A protein surface that mixes greasy side chains with charged ones poses a chemical problem: a binder must shield the first kind from water without leaving the second buried and unpaired. Our target, Ribonuclease P protein component 4 from Pyrococcus furiosus, presents such a site across its helices, strands and loops, and our binder is a 125-residue nanobody.

Target sequence: MAKYNEKKEKKRIAKERIDILFSLAERVFPYSPELAKRYVELALLVQQKAKVKIPRKWKRRYCKKCHAFLVPGINARVRLRQKRMPHIVVKCLECGHIMRYPYIKEIKKRRKEKMEY

Starting nanobody: EVQLVESGGGLVQPGGSLRLSCAASGFTFSSYWMSWVRQAPGKGLEWVATILLNPAYKYYVDSVKGRFTISRDNAKKSLYLQMNSLRAEDTAVYYCARLEIRGLYDYLEPLKYHRGQGTLVTVSS

Modelled complex:
């Protein structure tokens, strides 16, 4: 009972720290993409040590190879591909690594917001 | 009132050079990421380059790397694009753009920006 609650509390704290570190990465990126990368690397170390998942809002916001914090349209090039199955291709412009993600939920969100401009 | 006024476009031969300027007013210039975007005849807008708040950090579309240089002068509230080794495919209206960084960083959300009227660059023999 006490050990189970202590382990659950450590994972909760780790998830909060990860969210803070990614939020710092986002805030510092316009001043130093290198410092933003350091915050991403720290968040990944916390994730590994505590064996927790990266929050979904940040999962696609860093390069899986070089750990740069990604800002689509700036240091990440995003393309939609329809060949075979629908997916998103993200190219990290810092190291050239290419990541692929399924995108059904993102398509539905964009269709709702298409007249925002 | 936010104003962005581009200048420096013109007709140039392939391999030539042009320097585009953008005069900004009506906002705190040094607090915004700035970009150049372009629109070739009959085509959509294409992002060309971005300079961050720290002007040492610059990003370019692959097709212009090594040929174009973005820079800014915060004291003069001015943005620049030095274009060298120009090619016919660089023919476009070039726009100075202020990026809105306070929006959602959705993976597919396009960046929002305010742009000027543009300056025409024609690369032709």
């Amino acid at each position: 009972m006490a050990k189970y609650n202590e382990k659950k509390e450590k994972k909760r704290i780790a998830k909060e720290r990860i969210d803070i570190l990614f939020s710092l990465a986002e805030r510092v990126f316009p001043y130093s993409p290198e410092l933003a990368k350091r915050y991403v690397e720290l968040a990944l170390l916390v994730q590994q040590k505590a064996k927790v998942k990266i929050p979904r809002k940040w999962k696609r916001r860093y390069c899986k190879k070089c750990h740069a914090f990604l800002v689509p349209g700036i240091n990440a090039r995003v393309r939609l591909r329809q060949k075979r199955m629908p997916h998103i291709v993200v190219k990290c412009l810092e190291c050239g690594h290419i990541m692929r993600y399924p995108y059904i939920k993102e398509i539905k969100k964009r269709r709702k917001e298409k007249m925002e401009y | 009132e936010v104003q962005l006024v581009e200048s420096g476009g013109g007709l140039v031969q392939p391999g030539g050079s042009l320097r585009l300027s953008c005069a900004a007013s009506g906002f705190t210039f040094s607090s915004y990421w700035m970009s150049w975007v372009r629109q070739a005849p009959g085509k959509g807008l294409e992002w060309v380059a971005t300079i961050l708040l720290n002007p040492a950090y610059k990003y370019y579309v692959d097709s212009v790397k090594g040929r174009f240089t973005i820079s800014r002068d915060n004291a003069k509230k001015s943005l620049y694009l030095q274009m060298n080794s120009l090619r016919a495919e660089d023919t476009a209206v070039y726009y100075c753009a202020r990026l809105e960084i306070r929006g959602l960083y959705d993976y597919l959300e396009p960046l929002k920006y305010h742009r000027g009227q543009g300056t025409l660059v024609t690369v032709s023999s």

All structures and binding outcomes here are computed, and only experiments could confirm them. Numbering runs sequentially along each chain, without an antibody scheme, and residues belong to the binder unless marked as the target's. Each step mutates the best design so far, called the working design, and is compared with it.

We begin in CDR3, the third binding loop, where Y105 touches target E26, R61 and V71, L108 nestles among target L80, I88, Y103, E106 and R110, and K112 has no lasting partner. Would Y105D+L108Y+K112V make the binder better?

Prediction: Probably not; it looks worse. No reliable binding geometry emerges, so the cause is uncertain, although a small, charged aspartate seems a poor substitute for a ring. We keep the starting design.

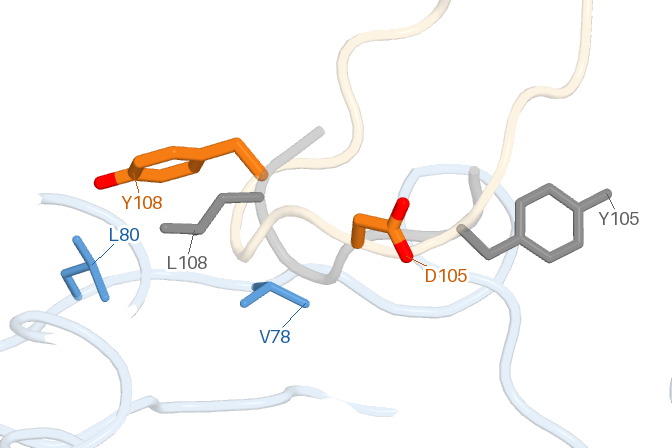
L108Y and Y105D near target V78 and L80, with the old binder laid onto the new pose, old side chains gray, new ones orange and target residues blue. These views use one predicted model apiece and draw its polar contacts as dashes; the discussion ignores those that don't recur across predictions.

Nearby, P110 grazes target R110 and L111 rests against target G73. Does P110V+L111R+K112V strengthen or weaken the complex with the target?

Prediction: Weakens it. The binder's placement becomes uncertain. Losing proline may loosen the loop, and arginine may fit poorly where leucine lay, but these effects cannot be separated.

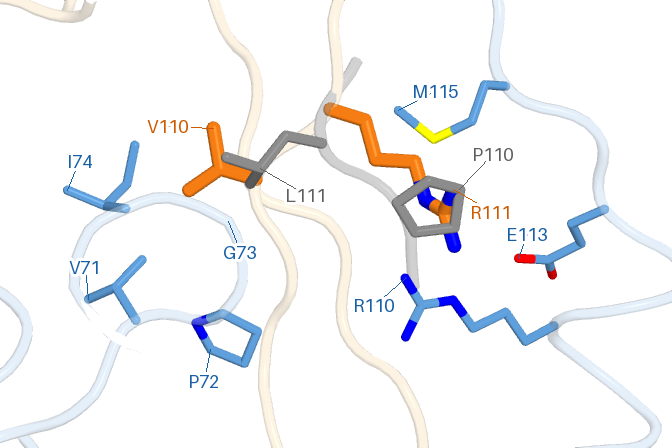
L111R and P110V with target G73, I74 and R110.

In CDR2, Y57 lies over target S32 and P33. Does Y57F+K112H affect how the binder binds the target?

Prediction: It seems to: binding weakens. There are no dependable new contacts to inspect. The tyrosine hydroxyl may matter, but every step so far also replaces K112, so that lysine is another suspect.

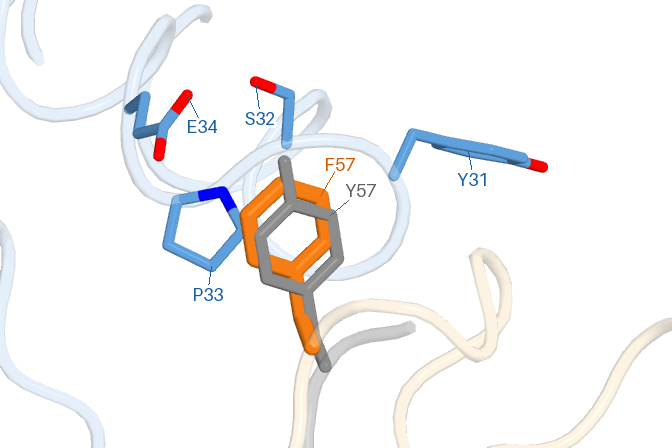
Y57F beside target Y31, S32, P33 and E34.

Back in CDR3, I101 has no regular partner, Y107 meets target R60, V78, I88 and V90, and L108 occupies the patch around target L80. Would I101Y+Y107W+L108G make the binder better?

Prediction: Probably, yes. Y101 hydrogen-bonds to target E26 and R61 and touches target V71, while W107 spreads across target R60, R61, P72, V78 and V90. G108 gives up the leucine's contacts. The new rings plausibly repay that loss, perhaps helped by glycine's flexibility. All three mutations enter the working design.

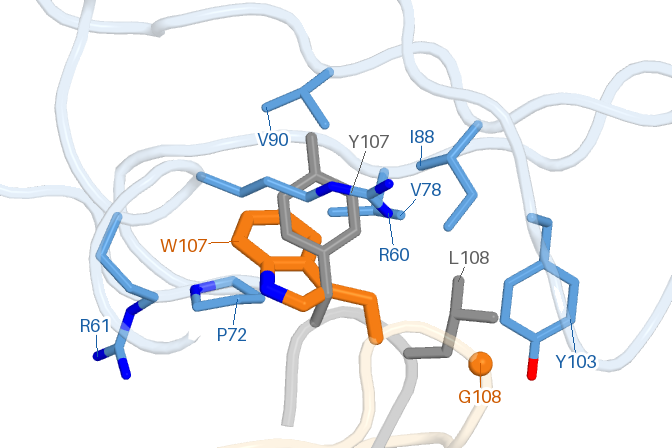
Y107W and L108G with target R60, R61, P72, V78, I88 and V90.

Y59 lies against target I74 and N75 and hydrogen-bonds to target E94, L104 touches target W58, and G108 is free. Does Y59T+L104Y+G108W strengthen or weaken the complex?

Prediction: Weakens it greatly. The complex has no trustworthy arrangement. Threonine is probably too short to reach target E94, and the added rings could crowd CDR3.

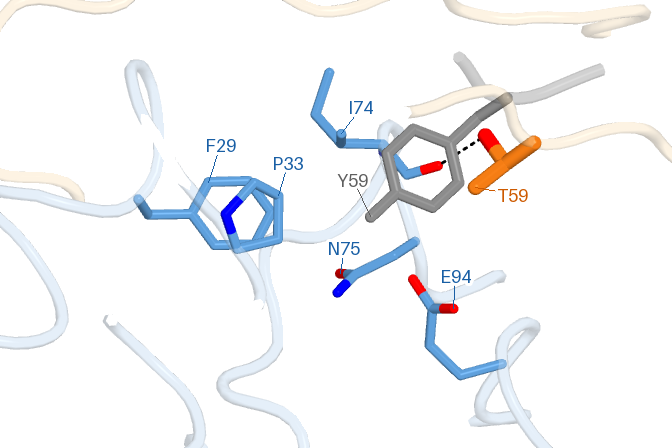
Y59T with target I74, N75 and E94.

Consider three tyrosines: Y57 at target P33, Y59 at target E94, and Y101 at target E26 and R61. Does Y57R+Y59H+Y101S affect binding?

Prediction: It seems to: binding weakens sharply. The binder cannot be placed with confidence. Tyrosine offers a broad face and a far-reaching hydroxyl, and losing three together probably strips away too much of both.

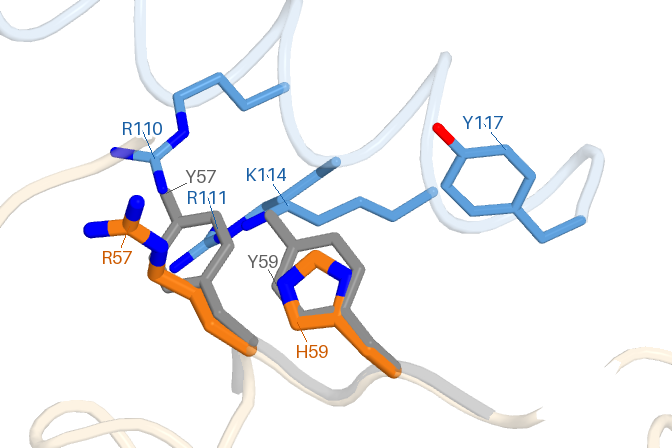
Y59H and Y57R with target R110, R111, K114 and Y117, the old binder laid onto the new pose.

L53 contacts target P30 and Y31 and shares a backbone hydrogen bond with that proline, while R102 has no consistent contact. Would L53I+R102T make the binder better?

Prediction: Probably, yes. I53 keeps the same partners and T102 remains free; elsewhere, Y59 reaches target F29 and W107 reaches target I88. Contacts at the mutated positions do not explain the gain, though shedding a positive charge may help against this basic target. Both mutations carry forward.

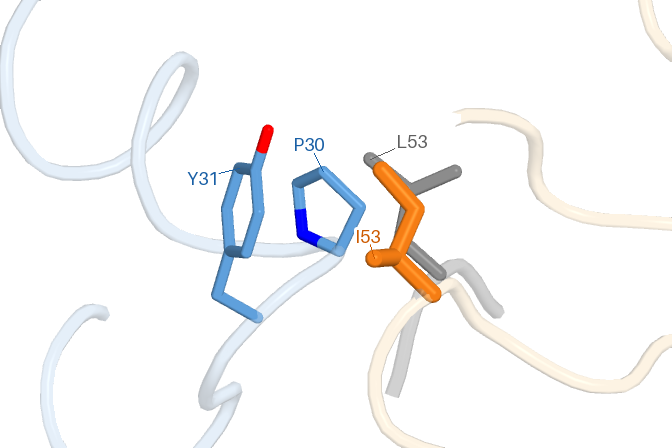
L53I beside target P30 and Y31.

Y101 still bonds to target E26 and R61, and W107 covers the patch around target P72 and V90. Does Y101I+W107Y, which restores both original residues, strengthen or weaken the complex?

Prediction: Weakens it greatly. I101 holds nothing steadily, and Y107 loses target R61 despite gaining hydrogen bonds with target R60 and R110. I53 also loses its backbone bond. This suggests that Y101 and W107 are valuable as a pair, without telling us each one's share.

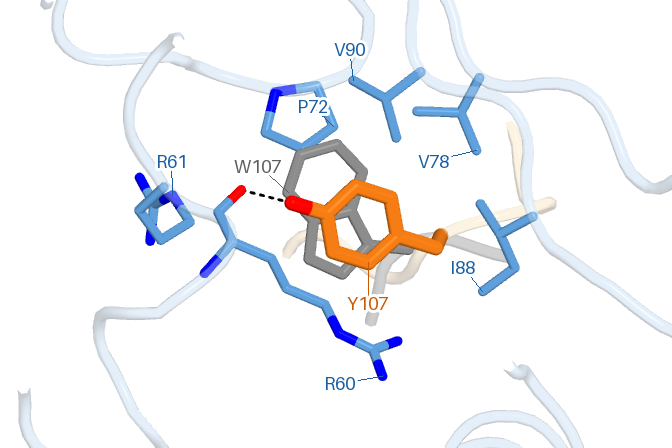
W107Y with target R60, R61, P72 and V90.

Now take those same two aromatic residues together with I53, the neighbor of target P30 and Y31. Does I53P+Y101P+W107Y affect binding?

Prediction: It seems to: binding becomes much weaker. No clear bound arrangement appears. Proline restricts the backbone and lacks an amide hydrogen, so it may distort CDR2 where the two main chains meet.

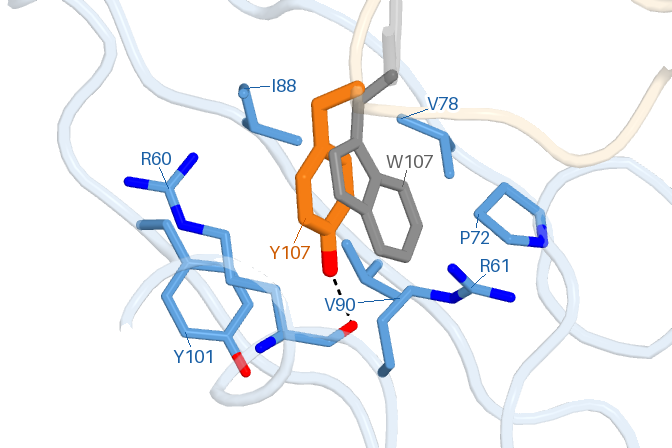
W107Y among target R60, P72, I88 and V90.

Next to I53, L52 sits against target F29, P30 and P33. Would L52F+I53W make the binder better?

Prediction: Probably not; it looks far worse. The docking is too uncertain to read, but two bulky rings might prevent the close approach that backbone hydrogen bonds require.

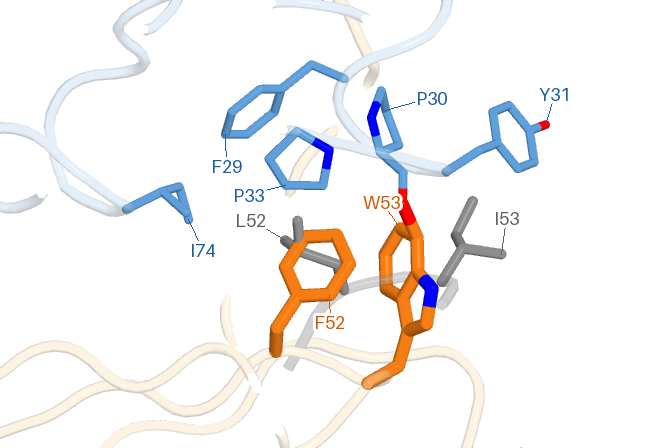
L52F and I53W with target F29, P30, Y31 and P33.

Y57 covers target S32 and P33, L99 touches target I74, and L111 meets target G73 and I74. Does Y57M+L99M+L111S strengthen or weaken the complex?

Prediction: Weakens it greatly. With no settled geometry, we can only infer that serine offers too little nonpolar surface, or that flexible methionines reproduce the original shapes poorly.

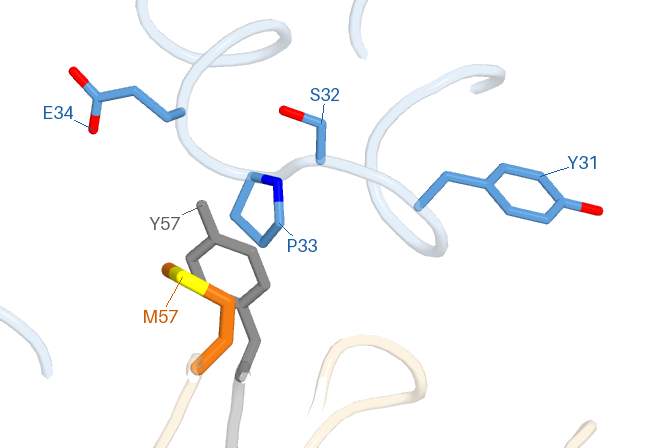
Y57M beside target Y31, S32, P33 and E34.

I53 adjoins target P30 and Y31, while W107 spans target residues including R60, R61 and V90. Does I53F+W107L affect binding?

Prediction: It seems to: binding falls steeply. The new contacts are unresolved. Phenylalanine may crowd CDR2, while leucine probably cannot cover the tryptophan's patch or stack against arginine as a ring can.

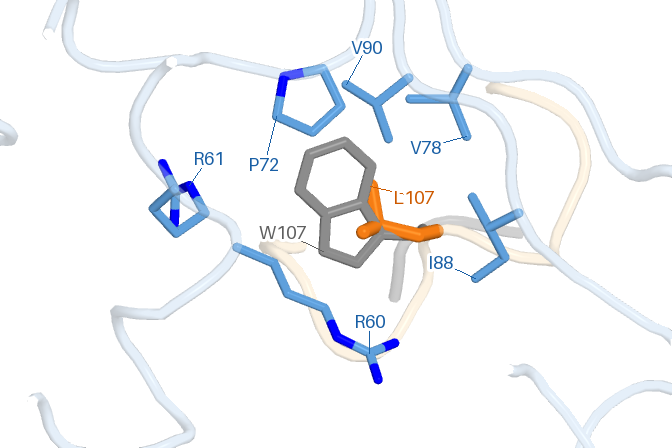
W107L with target R60, R61, P72 and V90.

L52 retains its contacts with target F29, P30 and P33, and Y105 now leans on target P72. Would L52I+Y105Q make the binder better?

Prediction: Probably not; it looks about unchanged. I52 keeps the leucine's partners, and Q105 hydrogen-bonds to the backbone of target K57 while touching target W58 and R61. A conservative swap and an exchange of contacts apparently balance out, so the working design stays.

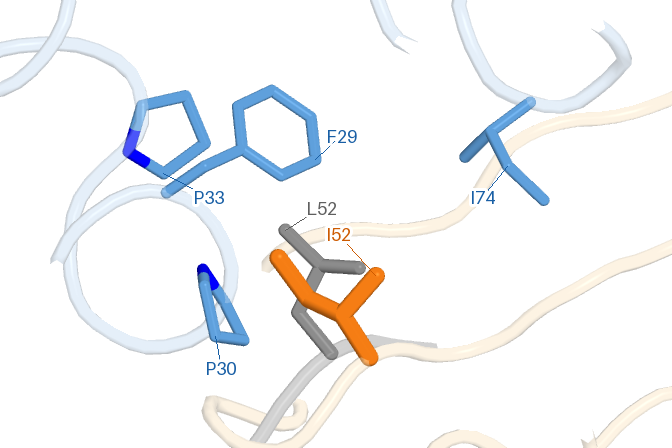
L52I with target F29, P30, P33 and I74.

In CDR1, W33 touches target F29, P30, V71 and I74, while in CDR3 both Y101 and W107 reach target R61. Does W33Y+Y101P+W107Y strengthen or weaken the complex?

Prediction: Does neither, to any clear degree. Y33 loses target V71 and P101 disengages, but Y107 shifts toward target L80, Y103 and E106, bonding to the backbone of the first. That relocation may compensate, so Y101 and W107 do not seem essential in every setting. These mutations are not kept.

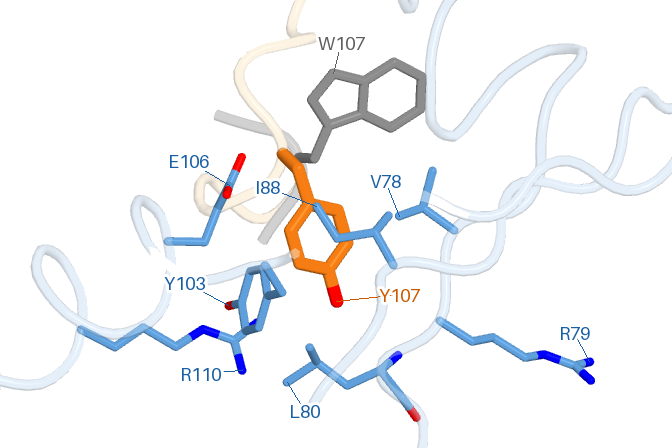
W107Y with target V78, L80, I88, Y103 and E106.

I53 and Y57 line the stretch from target P30 to P33, and W107 lies by target P72. Does I53P+Y57H+W107Y affect binding?

Prediction: It seems to: binding weakens severely. Again the binder finds no convincing position. Both variants containing P53 fare badly, which casts suspicion on that proline, although neither tests it alone.

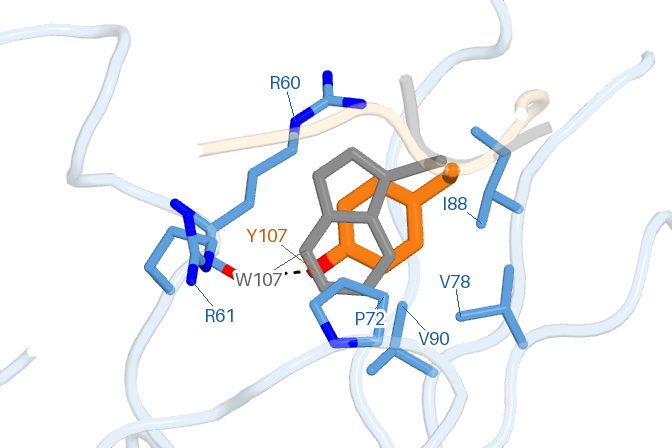
W107Y near target R60, R61, V78 and I88.

Return to W33, whose ring spans target F29, P30, V71 and I74, and add A56, a CDR2 residue with no stable contact. Would W33V+A56K make the binder better?

Prediction: Probably, yes. V33 only brushes target P30 and I74, and K56 finds no fixed partner. However, Y57 gains a hydrogen bond to target E34, and the bond from Y101 to target E26 moves to that residue's backbone. A smaller side chain may let its neighbors settle, or lysine may attract target E34 from a distance. Both mutations join the working design.

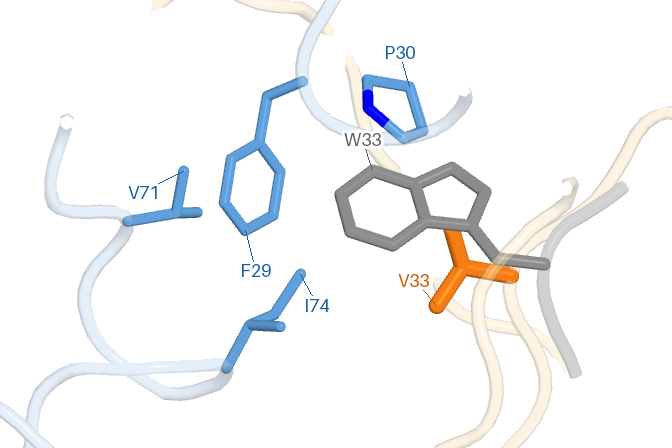
W33V with target F29, P30, V71 and I74.

Near the start of CDR3, L99 rests against target I74. Does L99I strengthen or weaken the complex?

Prediction: Strengthens it slightly, and the mutation is kept. I99 only skims target I74, so added contact does not explain the result. Branching closer to the backbone may subtly adjust the loop.

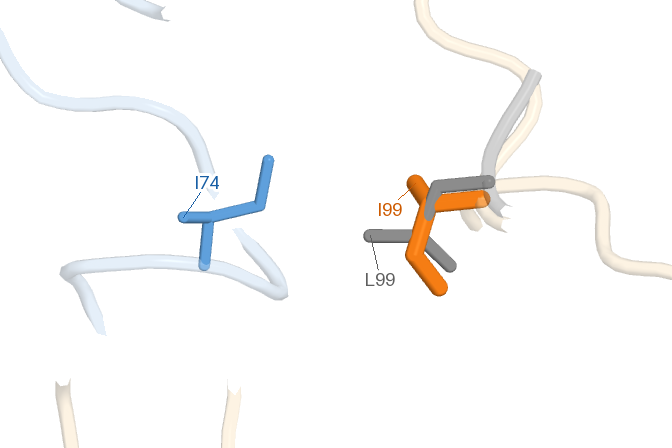
L99I beside target I74.

The best design overall carries W33V+L53I+A56K+L99I+I101Y+R102T+Y107W+L108G. It has a confidently modelled interface and is predicted to bind far better than the starting nanobody.

Final sequence: EVQLVESGGGLVQPGGSLRLSCAASGFTFSSYVMSWVRQAPGKGLEWVATILINPKYKYYVDSVKGRFTISRDNAKKSLYLQMNSLRAEDTAVYYCARIEYTGLYDWGEPLKYHRGQGTLVTVSS

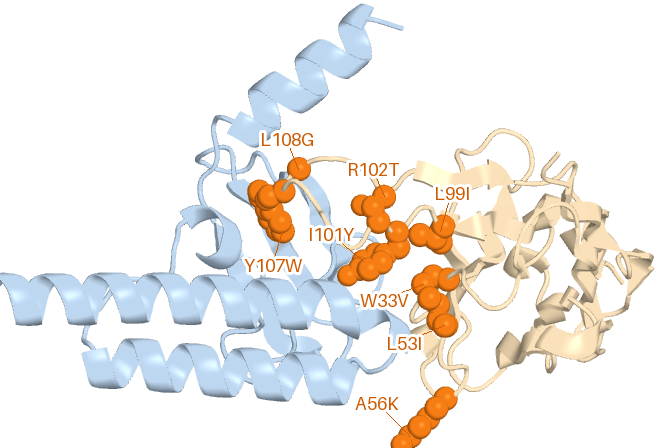
The whole final complex, with the target pale blue, the binder pale orange and side chains that differ from the start as orange spheres.

What, then, does this target want? Along target F29 to P33, the predictions favor a close-fitting CDR2, with aliphatic side chains at 52 and 53, backbone hydrogen bonds from 53 and 54 to target P30, and tyrosine at 57. They also favor keeping Y59, which covers target I74 and bonds to target E94, and a nonpolar L111 against target G73 and I74. The framework contributes W47 against target L93 and a salt bridge from D62 to target K91, though no step tests either.

In CDR3, the favored arrangement pairs Y101, which bonds to the backbone of target E26 and covers target P30, V71 and I74, with a broad W107 across target R60, R61, P72 and V90. Positions 33 and 108 can be small in this setting, so more bulk is not automatically better.

The predictions discourage combinations that put aromatic rings at 52 or 53, introduce proline at 53, replace the tyrosines at 57 and 59, make 111 polar or shrink 107 to leucine. Because those mutations are all tried alongside others, each warning is an inference that a single mutation would need to check.